# Antibody swaps against a Flavobacteriales DUF2007 protein

The target was a DUF2007 domain-containing protein from Flavobacteriales: MVSNWEIIYKTNNPNDSEIVKSVLKDNGIEVVFVNKMDSMNLHLTNSAFIELHVKPNDLVKARHLITKYSL

The starting antibody Fv, numbered sequentially along each chain, was: VH: QVQLVQSGAEVKKPGASVKVSCKAFGYTFTDNFSHWVRQAPGQGLEWVGWILLQFGYTKYAQKFQGRVTMTRDTSISTAYMELSRLRSDDTAVYYCARETRLDDDQVMSVWGQGTMVTVSS VL: DIQMTQSPSSVSASVGDRVTIACRASQDIDGYLNWYQQRPGKAPQLLIYAADNLQSGVPSRFSGSGSGTDFTLTINSLQPEDFATYYCQQDYALPWTFGGGTKLEIK

Backbone model:
């Protein structure tokens, strides 16, 4: 079984992810939350641990919504 | 029937603040964005910002950052815009406008009647 | 910010005429352009969204076209009630911006 979901949004702020998810969901876009926290890395390099994923057919609309509302 | 009713006209002195209200009727308040758009006398339209009514999350045009605050009271289906440190070039009609979160009609489709704010010495 | 340039700034026309109003964006906005009508002393009213979609209740004599940077509003058979100012507006990216308006006077 091959997943073809695409990353549309990355954040370390759970509140921001809930707002973006809500906006996308209101537009009929299915969103999958992915938590990439495998271990705390205390080095100065930080990466986003929350990812939102959408299906390929929803990419263009999802990107537009993020741009439209400056999410 | 869907309707937005705004508070009445205001006259303010430079340096004061104004708070305009926008009461919604005929729809689920929290399923919307509320936008604020202003129009100086004889001039065009200028977007001020929006509030996502479910969360209270806001975005403002940069020229208003630090002077504008948008809030809501969900218990009375009312959105608010407060503009501080008023100056004469803030004289305008201020409109609230509803953007539904429906897929096909995500535009400012319902507008309030406008609130005239006059800033004069 | 995306600049919206609207032309002409005013036009006089007779009932029954065809009127065309142009709107140009300073960058590619795809099809994310709306048209509003504003009658004197009234709030703006949405006519067309997403470049060419007629809002419910708007007469079919109004139409929109364009994509990218160049957009047009057309009124095919001008009626007395069409005396108003027309604004284009982009909702591609914040801040949302409006054209300067076109005042339509009926002669």
């Amino acid at each position: 079984m091959v997943s073809n979901w695409e990353i549309i949004y990355k954040t370390n702020n759970p509140n921001d992810s809930e707002i973006v998810k809500s906006v996308l969901k209101d537009n009929g876009i299915e969103v999958v939350f992915v938590n990439k926290m495998d271990s705390m890395n205390l080095h100065l390099t930080n990466s986003a641990f929350i990812e939102l994923h959408v299906k390929p057919n929803d990419l263009v609309k999802a990107r537009h919504l993020i741009t439209k509302y400056s999410l | 029937q869907v309707q937005l009713v705004q508070s009445g006209a205001e006259v303010k002195k430079p340096g004061a603040s104004v708070k305009v209200s926008c009461k919604a009727f005929g729809y689920t308040f929290t399923d919307n964005f509320s936008h604020w758009v202003r129009q100086a006398p004889g001039q065009g339209l200028e977007w001020v910002g929006w509030i996502l009514l479910q969360f209270g999350y806001t975005k403002y045009a940069q020229k208003f950052q630090g002077r504008v605050t948008m809030t809501r009271d969900t218990s009375i289906s009312t959105a608010y815009m407060e503009l501080s440190r008023l100056r004469s070039d803030d004289t305008a009609v201020y409109y609230c406008a509803r953007e539904t979160r429906l897929d096909d009609d995500q535009v400012m489709s319902v507008w309030g009647q406008g609130t005239m704010v006059t800033v004069s010495s | 910010d995306i600049q919206m340039t609207q032309s002409p700034s005013s036009v006089s026309a007779s009932v029954g005429d065809r009127v065309t109003i142009a709107c140009r964006a300073s960058q590619d906005i795809d099809g994310y352009l709306n048209w509003y009508q504003q009658r004197p002393g009234k709030a703006p009213q949405l006519l067309i969204y997403a470049a060419d979609n007629l809002q419910s209740g708007v007469p079919s004599r109004f139409s929109g076209s364009g994509s990218g940077t160049d957009f047009t509003l057309t009124i095919n058979s001008l009626q007395p009630e069409d005396f108003a100012t027309y604004y284009c507006q982009q909702d591609y990216a914040l801040p949302w911006t409006f054209g300067g308006g076109t005042k339509l006077e009926i002669k």

All structures and binding effects described here were predicted by computation, and none were measured.

## Round 1: VH E99V + VL W96D

VH E99V + VL W96D ranked worse than the starting design, which remained the parent sequence. VH E99 had formed a salt bridge with target K68 and a hydrogen bond with Y69, while VL W96 had rested against both and bonded to the K68 backbone. The variant could not be placed reliably, so losing these interactions was only a plausible explanation.

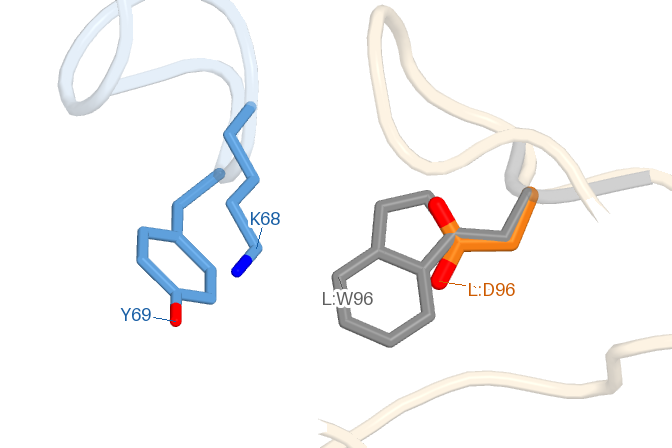
VL W96D is overlaid on the earlier pose beside target K68 and Y69, with the old side chain gray, the new one orange and target residues blue. Throughout, dashed lines are the polar contacts of just the one model drawn; a bond that most other predictions lack is treated as absent in the text.

## Round 2: VH Q106N

VH Q106N was predicted to be beneficial and entered the parent sequence. The shorter amide kept the hydrogen bond to target N27, and the backbone bond to K68 survived. VH F33 gained contact with target V23, VH F55 with E18 and VH R101 with N27, although other contacts, including the VH E99 salt bridge, disappeared. The benefit may have come from this wider resettling.

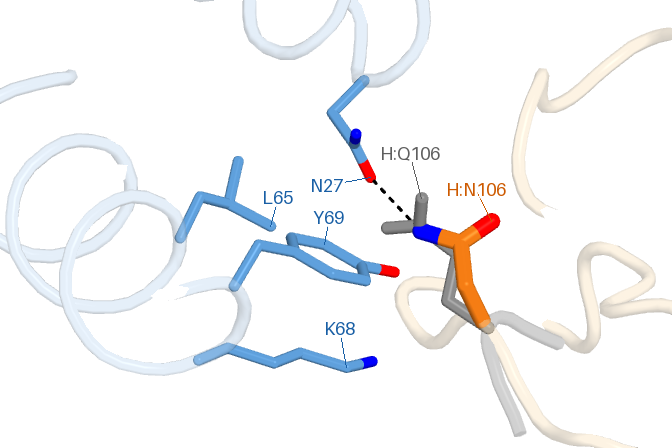
VH Q106N is shown with target N27, L65, K68 and Y69.

## Round 3: VH F55Y + VH Y57R + VL D91L

VH F55Y + VH Y57R + VL D91L ranked level with the parent sequence and was not kept. In CDR-H2, Y55 still covered target E18, I19 and S22, while R57 stayed against I19 and added a salt bridge to D16. VL L91 touched target K68 as the aspartate had. The extra charge pair brought no net gain in this combination.

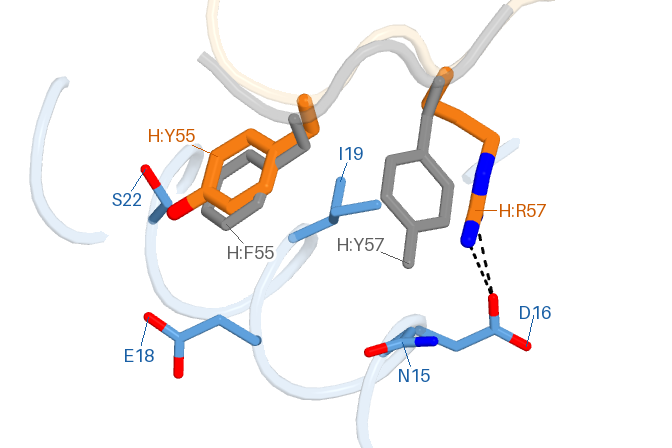
VH F55Y + VH Y57R are shown with target D16, E18, I19 and S22.

## Round 4: VL L94W + VL W96E

The CDR-L3 pair VL L94W + VL W96E was predicted to be neutral and was set aside. E96 only grazed target K68, giving up the tryptophan's hold on K68 and Y69. However, W94 stayed against target S70 and made a main-chain hydrogen bond with K68, and VH E99 regained its salt bridge. These gains may have offset the loss.

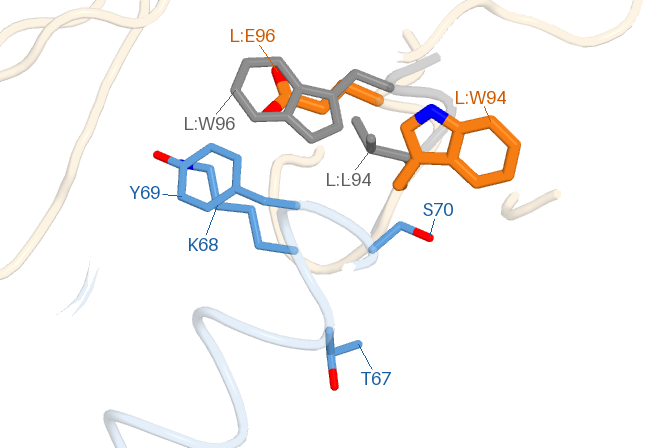
VL L94W + VL W96E are shown with target T67, K68, Y69 and S70.

## Round 5: VH Q54K + VL G31I

With VH Q54K + VL G31I, the design was expected to be a stronger binder and became the parent sequence. VH position 54 only brushed target S22 before and after, and VL position 31 made no lasting contact. A salt bridge appeared between VH D105 and target K68, but the swapped residues' own contacts did not explain the gain.

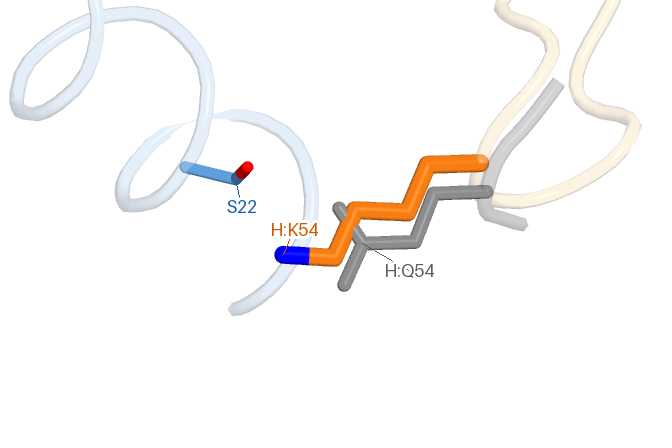
VH Q54K is shown with target S22.

## Round 6: VH L52F + VH F55V + VH E99V

VH L52F + VH F55V + VH E99V ranked far worse and was discarded. VH L52 had lain just within reach of target I19 and V23, VH F55 had covered I19 and S22, and VH E99 had bonded to Y69. No dependable structure emerged. Suspicion fell on E99V, shared with round 1, although it was never isolated.

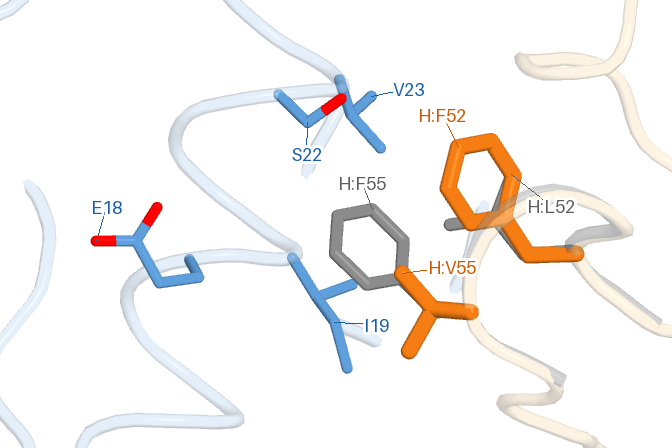
VH L52F + VH F55V are overlaid on the earlier pose beside target E18, I19, S22 and V23.

## Round 7: VH R101H + VH N106D + VL D91W

VH R101H + VH N106D + VL D91W left the ranking essentially unchanged, so the parent sequence stood. The CDR-H3 swaps gave up hydrogen bonds to target N27 and the D26 backbone. Meanwhile, the larger VL W91 reached target H64 as well as K68, so added packing may have compensated.

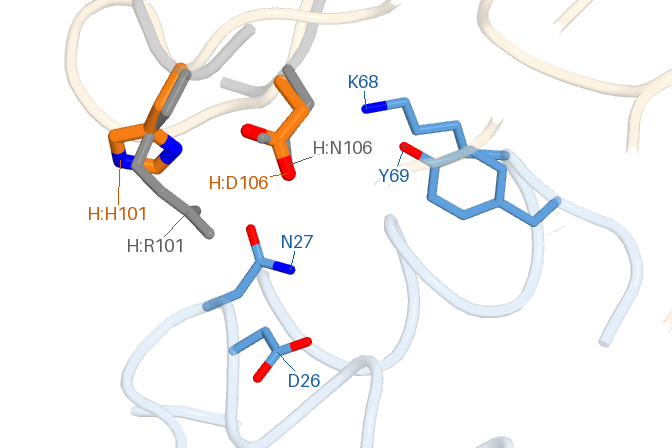
VH R101H + VH N106D are shown with target D26, N27, K68 and Y69.

## Round 8: VH Y57K + VH R101K + VH V107I

VH Y57K + VH R101K + VH V107I ranked better and was carried forward. VH K57 kept contact with target I19 and added a salt bridge to D16, a pairing suited to lysine's hydrocarbon stem and charged tip. VH K101 held the target D26 backbone but released N27, and position 107 stayed off the interface.

Elsewhere, VH W50 bonded to the target Y69 backbone, and VH D104 paired with target K61. No single swap could claim the gain, especially as a D16 bridge had also appeared in neutral round 3.

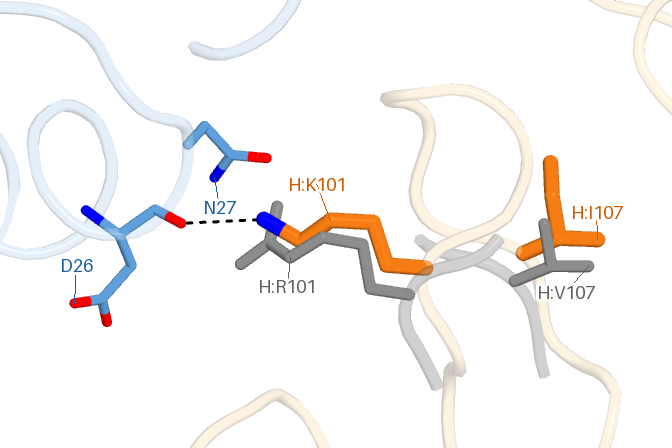
VH R101K + VH V107I are shown with target D26 and N27.

## Round 9: VL D52S + VL W96F

The prediction for VL D52S + VL W96F was neutral, and neither swap was retained. VL position 52 had no persistent contact. VL F96 still leaned on target K68 but lost Y69 and, lacking the indole NH, the backbone hydrogen bond. That bond therefore seemed dispensable here.

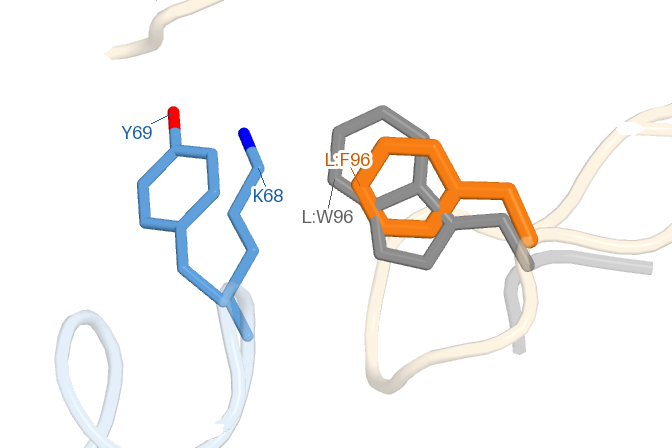
VL W96F is shown with target K68 and Y69.

## Round 10: VH T100S

VH T100S ranked about the same as the parent sequence and was not adopted. Neither threonine nor serine engaged the target steadily from this CDR-H3 position. New contacts between VH D105 and target H64, and between VL L94 and target K68, brought no evident advantage.

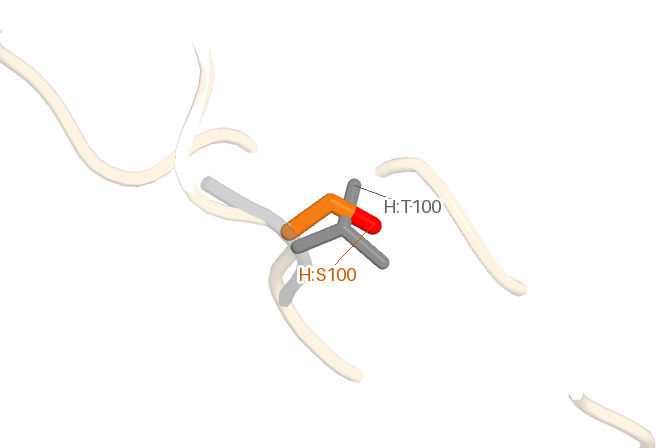
VH T100S is shown with no target residue near enough to draw.

## Round 11: VH S34L + VH S109D + VL W96F

VH S34L + VH S109D + VL W96F was predicted to be neutral, leaving the parent sequence in place. Neither VH position made lasting contact before or after. VL F96 again kept only the packing against target K68, further suggesting that a smaller aromatic ring was tolerated.

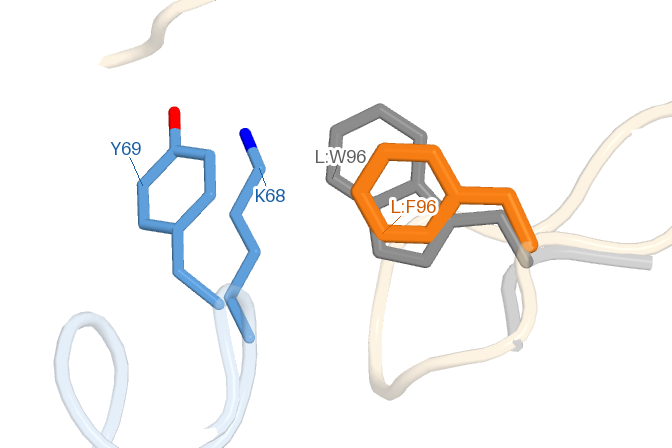
VL W96F is drawn beside target K68 and Y69.

## Round 12: VH F33I + VH W50I + VL Y32E

A far weaker binder was expected from VH F33I + VH W50I + VL Y32E, which was dropped. VH I33 kept target Y69 but lost V23. VH I50 scarcely reached Y69, whereas tryptophan had bonded to its backbone and packed against both it and L71. VL E32 stayed on target H64, adding a hydrogen bond there and a salt bridge to K68. Lost aromatic packing probably outweighed these polar gains.

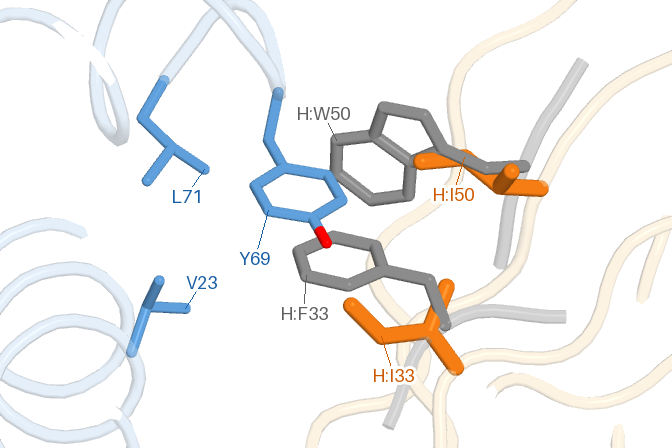
VH F33I + VH W50I are shown with target V23, Y69 and L71.

## Round 13: VH F33E

On its own, VH F33E ranked far worse and was rejected. Glutamate still touched target Y69 and even hydrogen-bonded to it, but lost V23. VH W50 also lost target L71 and its Y69 backbone bond, and VH K57 lost its bridge to D16. Replacing a ring with a charge in this hydrophobic spot apparently unsettled its neighbours too.

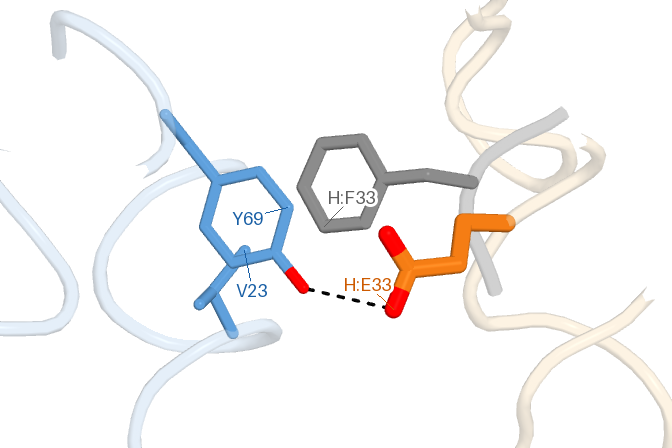
VH F33E is shown with target V23 and Y69.

## Round 14: VH L52R + VH D105N + VL Y92F

VH L52R + VH D105N + VL Y92F was predicted to be deleterious and went no further. VH R52 traded faint contact with target I19 and V23 for a hydrogen bond to S22 and a salt bridge to D26. VH N105 lost a marginal contact with target H64, and VL F92 still skimmed T67 and K68. These contacts did not account for the decline.

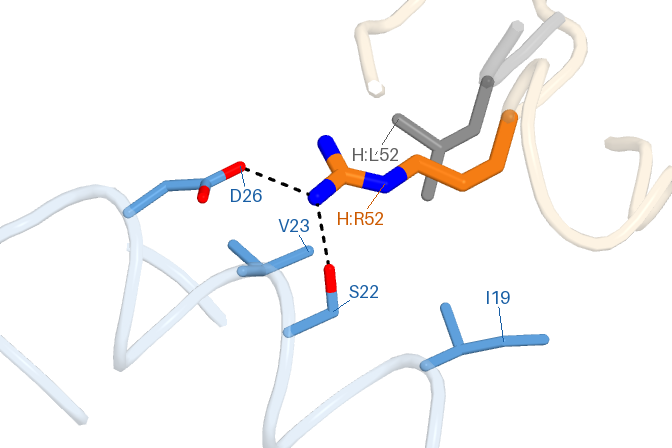
VH L52R is shown with target I19, S22, V23 and D26.

## Round 15: VH D105F + VL Y92N + VL A93G

VH D105F + VL Y92N + VL A93G ranked on a par with the parent sequence and was not taken up. VH F105 lost the aspartate's light touch on target H64. Both VL positions stayed at the fringe of target T67 and K68, with N92 also brushing H64. Such peripheral contacts seemed to matter little.

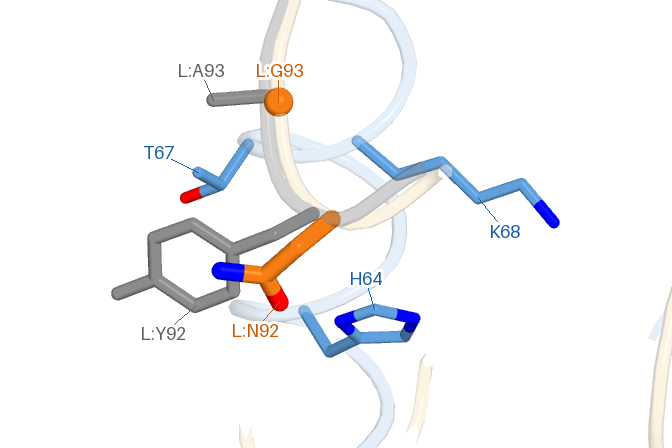
VL Y92N + VL A93G are shown with target H64, T67 and K68.

## Round 16: VH F33R + VH F55Y + VL A93Q

VH F33R + VH F55Y + VL A93Q was predicted to be strongly deleterious and was discarded. VH R33 bonded to target D26 and Y69 but lost V23, and VH W50 again lost L71 and its Y69 backbone bond. VH Y55 kept target I19 and S22 but not E18, while VL Q93 settled against T67. The resemblance to round 13 suggested, without proving, that losing VH F33 was the main cost.

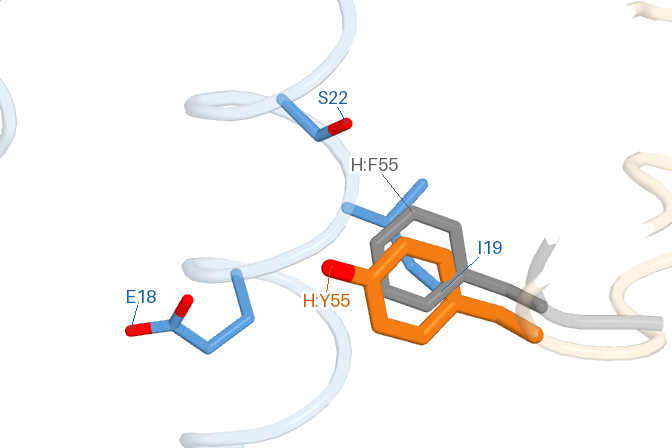
VH F55Y is shown with target E18, I19 and S22.

## The final design and what the predictions favored

The best design came from round 8 and had this sequence: VH: QVQLVQSGAEVKKPGASVKVSCKAFGYTFTDNFSHWVRQAPGQGLEWVGWILLKFGKTKYAQKFQGRVTMTRDTSISTAYMELSRLRSDDTAVYYCARETKLDDDNIMSVWGQGTMVTVSS VL: DIQMTQSPSSVSASVGDRVTIACRASQDIDIYLNWYQQRPGKAPQLLIYAADNLQSGVPSRFSGSGSGTDFTLTINSLQPEDFATYYCQQDYALPWTFGGGTKLEIK

It carried VH Q54K + VH Y57K + VH R101K + VH Q106N + VH V107I + VL G31I, ranked far better than the start, and had a confidently modelled interface.

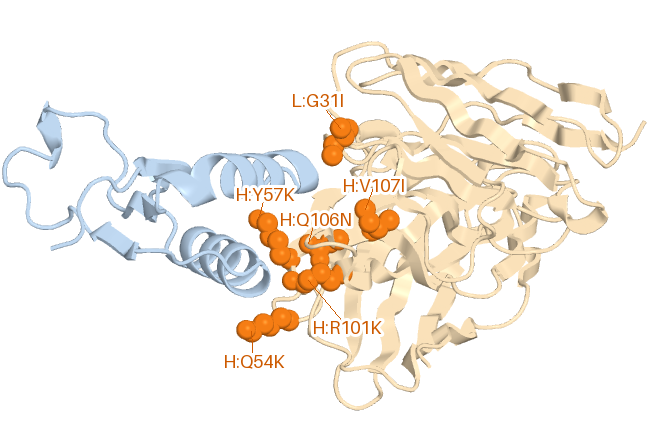
The final complex is shown with the target pale blue, the binder pale orange and side chains that differ from the start as orange spheres.

The predictions favored aromatic cover over the target's hydrophobic residues: VH F33 on V23 and Y69, VH W50 on Y69 and L71, and VH F55 around I19. The evidence was clearest for F33, the only one of these swapped alone.

Around that core, they favored matched polar groups: VH K57 opposite target D16, VH K59 and K101 at the S70 and D26 backbones, acidic VH E99 and D104 at Y69 and K61, and the short amide of VH N106 at N27. VL Y32, D91, L94 and W96 lined target H64 and K68 through S70, with the CDR-L3 positions tolerating several replacements.

The swaps to avoid were charges at VH position 33 and, on evidence from combinations only, smaller aliphatic residues in place of the VH aromatics, valine at VH 99 and bulkier residues at VH 52. Added salt bridges and hydrogen bonds never rescued the predicted binding of a design that had given up VH F33.